The surface this binder covers, on a corrinoid methyltransferase, is a patch of helices bordered by loops, where greasy side chains lie among glycines, alanines and a few charged residues. The binder is a three-helix miniprotein that meets it mainly with its first and third helices. Every structure and binding effect described here is computed, not measured.

The target: MSKKILEQLTEAVSNGNDDLTKELVSQGIEAGLTPTEIINGMSPGAREAGRKFATGEYFLPELMMAGEAMNAGVQILIPYMTGDASPKSIGKVVIGSVEGDVHDIGKNIIAALLRADGFEVIDLGVDVPADTFIEAVKKEQPEILGLGSYMSTTLKGIEDTMDLLVKESLRDKVKVLMGGVAVFPQYVQRIGGDGYAEDADGAIREAKRLIGGE

The starting binder: SYSTVVQFVFLFSFAIMAKLLPSESKEDLRKLKQKVTEEGVVNQETFDKFEEEFREILKKAFGIN

Modelled complex:
């Protein structure tokens, strides 16, 4: 039964069918599948779309539709991954996409996986001004501030936030993890970030490293 | 503009594939991501260039050739 749902998820994602993907995610939850298991059922579908792009069967629109279907499924899972974290949280993370940036796909996946691993995550959403990040750092006193930029034109939002952290004497009170498709390692080093995440697994690993875990 | 939407499609596609591919392919995608971010997708010529580079990375990753 559960294996059938996962196989159907793979196919729905590979076909870019976001409505069916959402329905199957809901069915998986009702069947007792974990959010991680459901995500792992969708990932092969996105991989198959990539294979079809490589062979010429798919073009960029088809690959994009597969990715959007997977993202739609992840959106359904987020509330189910925010189960009571309790006082045994391994660390608090504030995350958001910087000002001018409305991309939430990578951020949502990372937030979901962080919560599954026991982090408390305060997700500020997208298009988050530097002032809002600073207010959240003051209020929540997180171990980690996660900044996402998905376009070269929004990298300035990371820089503005870093500058304001310094101006407000908060820079040494929080570890800054930077990510998003526009961010690269040399940039993070140049502006003084504490960590860089190329992908979701990397983000989880870096978050644990930054709070002193290994 | 032409470049904003198309650039997002490339960067999103790279991010999805980077999660699903082995380490060598992740590095190839990282380098292509850097090119797209720095140069931009500003016309059909740059679109075709980046699409072909992306396709070649995936062919290699899936053993197609």
């Amino acid at each position: 039964m559960s294996k059938k749902i996962l196989e159907q998820l793979t196919e729905a994602v590979s076909n870019g069918n976001d409505d069916l993907t959402k329905e199957l995610v809901s069915q998986g939850i009702e069947a007792g599948l974990t959010p991680t298991e459901i995500i792992n059922g969708m990932s092969p579908g996105a991989r198959e779309a990539g294979r079809k792009f490589a062979t010429g069967e798919y073009f960029l629109p088809e690959l994009m539709m597969a990715g959007e279907a997977m993202n739609a499924g992840v959106q359904i899972l987020i509330p189910y991954m925010t189960g009571d974290a309790s006082p045994k949280s391994i660390g608090k993370v504030v995350i958001g996409s910087v000002e001018g940036d409305v991309h939430d796909i990578g951020k949502n996946i990372i937030a979901a996986l962080l919560r599954a691993d026991g982090f408390e995550v305060i997700d500020l959403g997208v298009d988050v001004p530097a002032d809002t990040f600073i207010e959240a750092v003051k209020k929540e006193q997180p171990e980690i501030l996660g900044l996402g930029s998905y376009m070269s034109t929004t990298l300035k939002g990371i820089e503005d936030t870093m500058d304001l952290l310094v101006k407000e004497s908060l820079r040494d009170k929080v570890k800054v993890l930077m990510g998003g498709v526009a961010v690269f390692p040399q940039y993070v080093q140049r502006i003084g970030g504490d960590g860089y995440a190329e992908d979701a697994d990397g983000a989880i690993r870096e978050a644990k490293r930054l709070i002193g875990g290994e | 503009s032409y470049s904003t939407v198309v650039q997002f499609v490339f960067l999103f596609s790279f991010a999805i594939m980077a999660k699903l591919l082995p380490s060598e392919s992740k590095e190839d995608l990282r380098k292509l991501k850097q090119k797209v971010t720095e140069e931009g997708v500003v016309n059909q010529e740059t679109f075709d260039k980046f699409e072909e580079e992306f396709r070649e990375i995936l062919k290699k990753a899936f053993g197609i050739n």

Each mutant is made from the best design so far, the template, and compared with it.

The binder's Leu20, in helix 1, rests against target Ser43, Ala46 and Arg47. Is L20Y a gain, a loss or a wash? A predicted loss. Tyrosine keeps Ala46 and a backbone hydrogen bond to Arg47 but gives up the other packing, so the rigid ring probably fits this helix face less well.

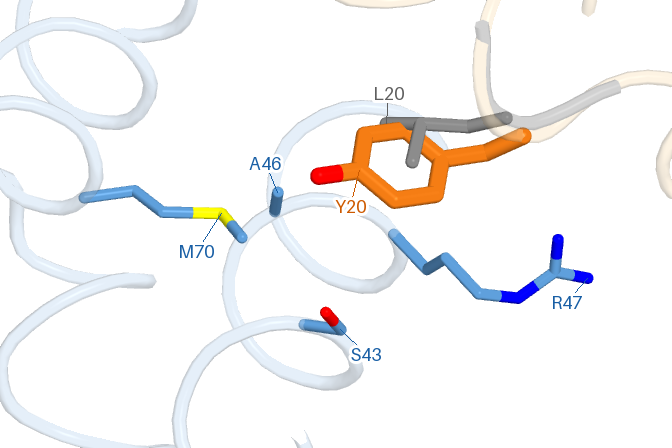
L20Y near target Ser43, Ala46 and Arg47, with the old side chain gray, the new one orange and the target's residues blue. Only one of the repeated predictions is pictured each time, with dashes for its possible hydrogen bonds; some don't hold up in repeat predictions, and the text doesn't count them.

In binder helix 3, Leu58 lies on target Gly50, Phe53 and Ala54. Would L58R be expected to raise or lower binding? Lower it, and by a lot. The mutant cannot be placed reliably on the target. Arginine likely brings a charge into a close, nonpolar fit with nothing to compensate it.

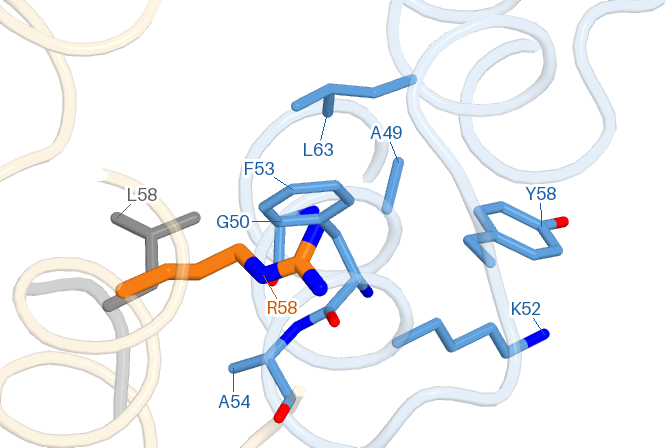
L58R with target Gly50, Phe53 and Ala54.

The binder's Ser13, in helix 1, touches target Leu63. Is S13T worth making? Probably, yes: a gain in binding is predicted. Threonine keeps Leu63 and also reaches Met64, suggesting that its extra methyl group fills a small hydrophobic gap. The template now carries Thr13.

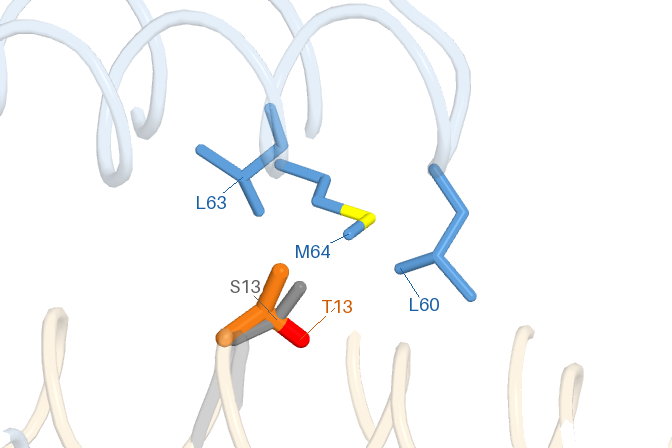
S13T with target Leu60, Leu63 and Met64.

Further along that helix, Lys19 hydrogen-bonds to the backbone of target Ala116. After K19F, does the binder attach better? No, about as before, by prediction. The binder repositions, the ring meets target Met70, Ile109 and Ala200, and binder Ile16 reaches target Ile105. The new packing may simply offset the lost hydrogen bond. Lys19 stays.

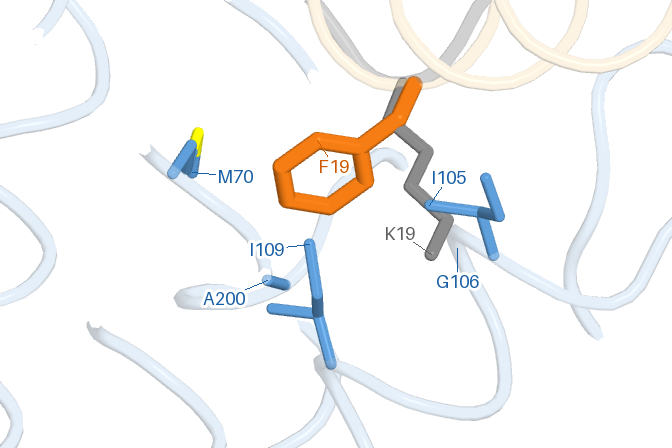
K19F with target Met70, Ile109 and Ala200.

In this template, Leu11 of helix 1 only grazes target Leu113. If L11W were built, would it bind better? Probably not; it is predicted to fall short. Tryptophan contacts target Val181, and binder Glu51 and Arg55 gain hydrogen bonds to the target's backbone. These contacts do not explain the decline, though the double ring may be too bulky here.

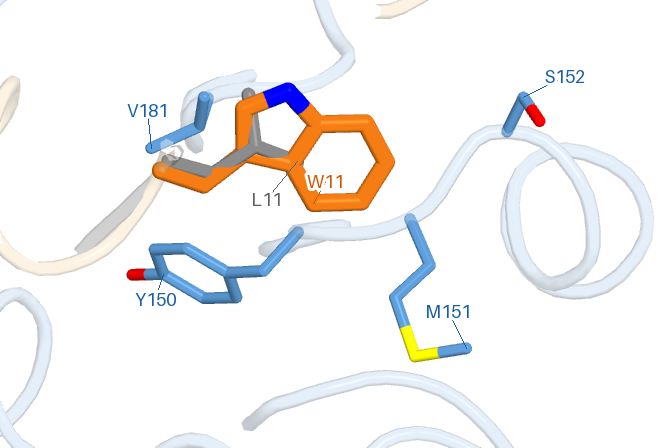
L11W with target Met151, Ser152 and Val181.

Next door, the binder's Phe10 leans on target Leu60. Gain, loss or wash for F10D? A heavy predicted loss. The binder settles differently, with aspartate beside target His103 and Ile105. Despite new contacts elsewhere, binder Val9 loses target Leu60 and Met64, and binder Phe12 loses Met64. Replacing a ring with a carboxylate seems to unseat helix 1 from its greasy footing.

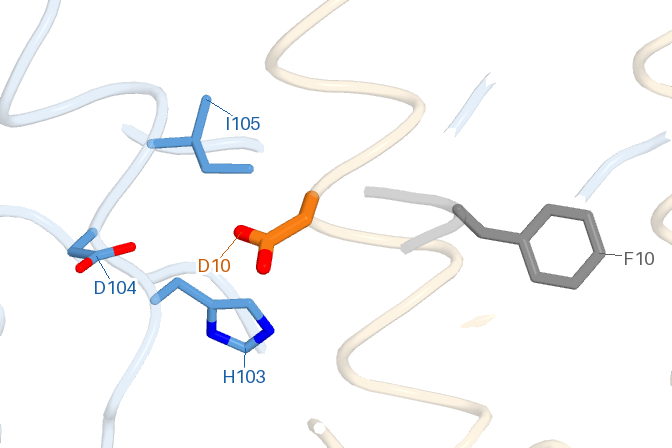
F10D with target His103, Asp104 and Ile105.

Over in helix 3, Lys59 touches target Ala54. Should we expect K59L to raise or lower binding? Lower it, sharply. No dependable bound arrangement emerges. One contact hardly explains so large an effect, but the position may need a long, flexible side chain with a charged tip.

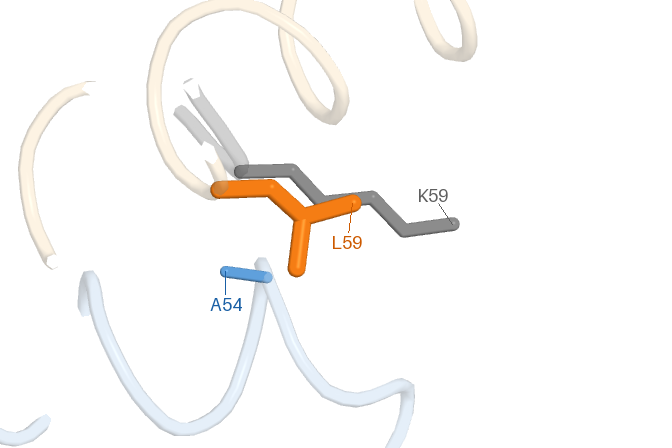
K59L with target Ala54.

Val42, in a binder loop, makes no lasting contact with the target. Is V42K worth a try? Probably, yes, since binding is predicted to improve. Lysine makes no lasting contact either, so the interface offers no explanation. Perhaps it suits the loop better or changes the binder's charge helpfully. Lys42 joins Thr13 in the template.

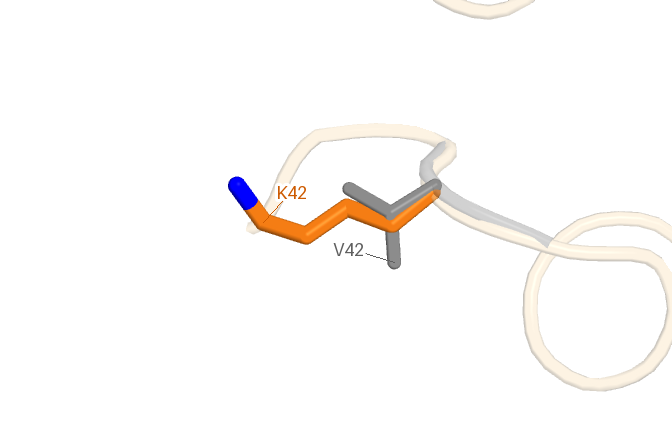
V42K, with no target residue close enough to draw.

Back in helix 1, Phe8 sits against target Met64 and His103. Does the binder hold on better after F8A? No, it is predicted to hold far less well. Alanine keeps no consistent contact, presumably because a methyl group cannot span the space the ring fills between a target helix and loop.

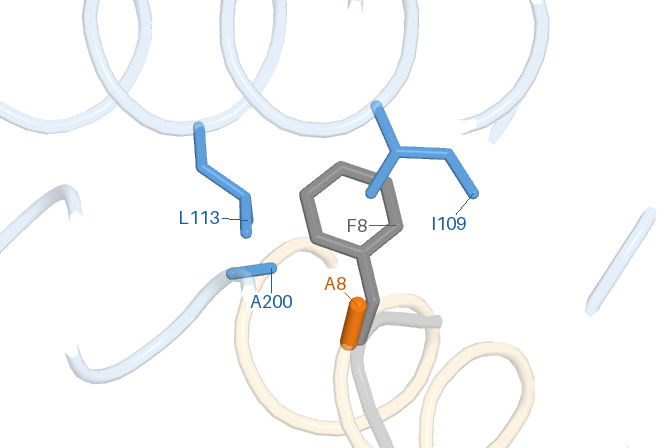
F8A with target Ile109, Leu113 and Ala200.

Near the start of the binder, Thr4 touches target Met151. Would a T4E mutant beat the template? Probably not; weaker binding is predicted. Glutamate merely brushes target Ile109. Binder Leu11 reaches target Leu113 and binder Lys33 forms a salt bridge with target Asp201, but binder Leu20 leaves target Ser43. A charge may be a poor exchange for threonine's small contact with methionine.

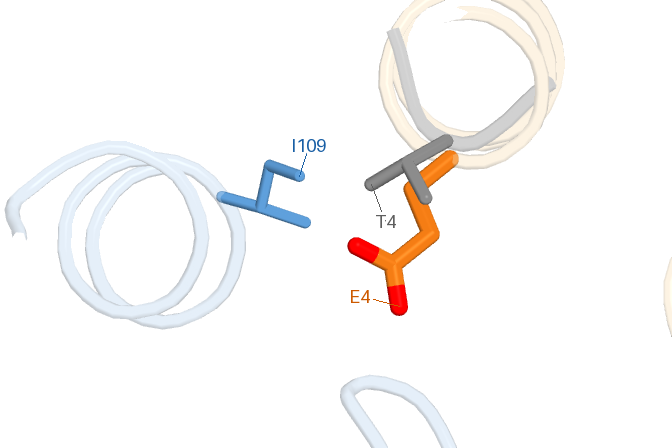
T4E with target Ile109.

Return to the binder's Lys59, on target Ala54. Is K59R a gain, a loss or a wash? A predicted wash. Arginine keeps the contact and hydrogen-bonds to the Ala54 backbone, while binder Arg55 loses its hold on that alanine and a few contacts form elsewhere. Set beside the leucine result, this suggests that either long, positive side chain serves. The template keeps lysine.

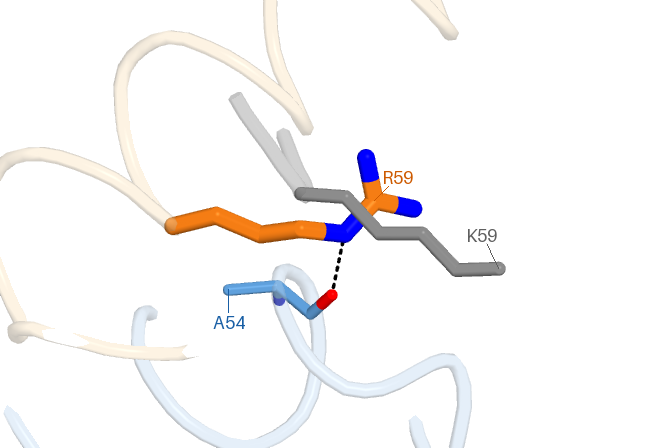
K59R with target Ala54.

Also in helix 3, Glu51 lies against target Phe53. Which way would E51A be expected to move binding? Down, a long way. Alanine scarcely reaches the ring. Glutamate's carbon stem probably supplies useful packing, and its charge may steady its own helix by pairing with Arg55 a turn away.

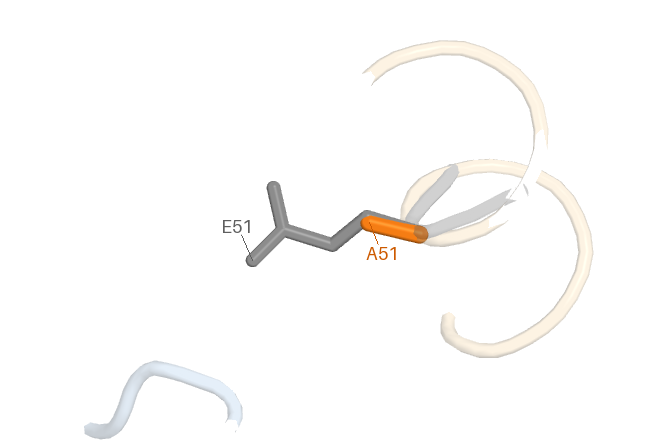
E51A, with no target residue close enough to draw.

At the end of that helix, Phe62 covers target Arg47, Gly50 and Arg51. Is F62L worthwhile? Probably not; binding is predicted to fall steeply, and the mutant finds no trustworthy placement. A flat ring can lie over a glycine and between arginine side chains, which branched leucine likely cannot mimic.

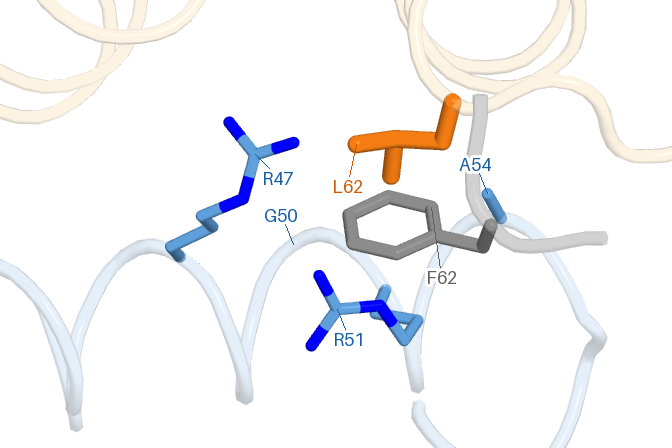
F62L with target Arg47, Gly50 and Arg51.

In the present template, Leu11 contacts target Val181. Does L11F make the binder attach better? No, the prediction is about the same. Phenylalanine touches the same valine and gains nothing further. The site appears to tolerate a single ring, though not tryptophan's larger one, and Leu11 remains.

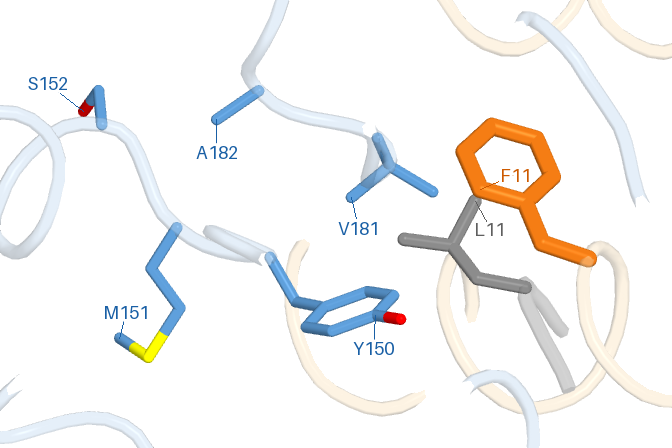
L11F with target Met151, Val181 and Ala182.

Consider again the binder's Phe8, against target Met64 and His103. Would F8T, if built, outdo the template? Probably not; it is predicted to bind less well. The binder moves, and threonine holds no stable contact. The decline is milder than with alanine, but both small residues seem to lack the ring's reach.

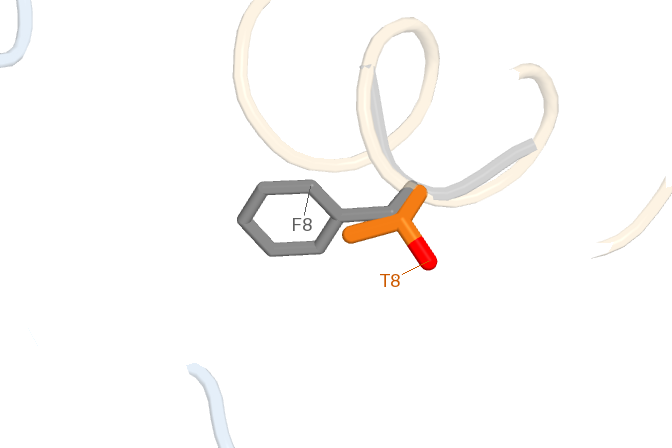
F8T, with no target residue close enough to draw.

The best design overall is S13T/V42K. It is predicted to bind far better than the starting binder, and its interface is modelled with confidence.

Its sequence: SYSTVVQFVFLFTFAIMAKLLPSESKEDLRKLKQKVTEEGVKNQETFDKFEEEFREILKKAFGIN

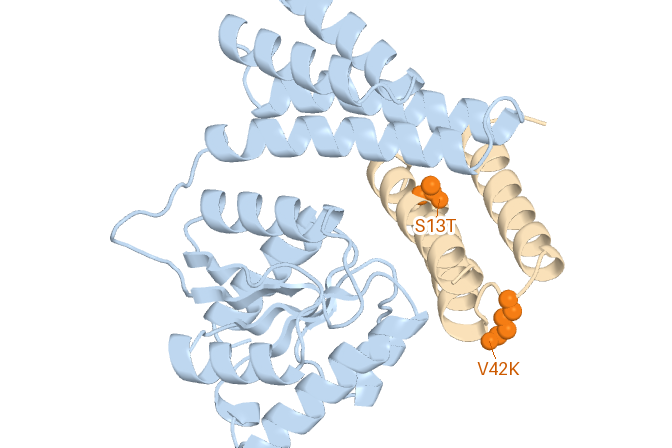
The final complex, with the target pale blue, the binder pale orange and the substituted Thr13 and Lys42 side chains as orange spheres.

So what does this target want? The predictions favor a largely hydrophobic face over its Leu60, Leu63 and Met64. Binder helix 1 supplies that with aromatic rings at 8 and 10 and threonine in preference to serine at 13, alongside the untested Val9 and Phe12. Leucine suits position 20, leucine or phenylalanine suits 11, and threonine is favored over glutamate at 4.

Along the target's stretch from Arg47 to Ala54, the predictions favor glutamate at binder position 51, leucine at 58, lysine or arginine at 59 and phenylalanine at 62. Away from the interface, they prefer lysine to valine at 42.

They argue against charges at 10 and 58, against shrinking 8, 51 or 62, against leucine at 59, and against tryptophan at 11 or tyrosine at 20. Extra contacts alone do not promise a predicted gain, so keep the existing fit and look for small gaps to fill.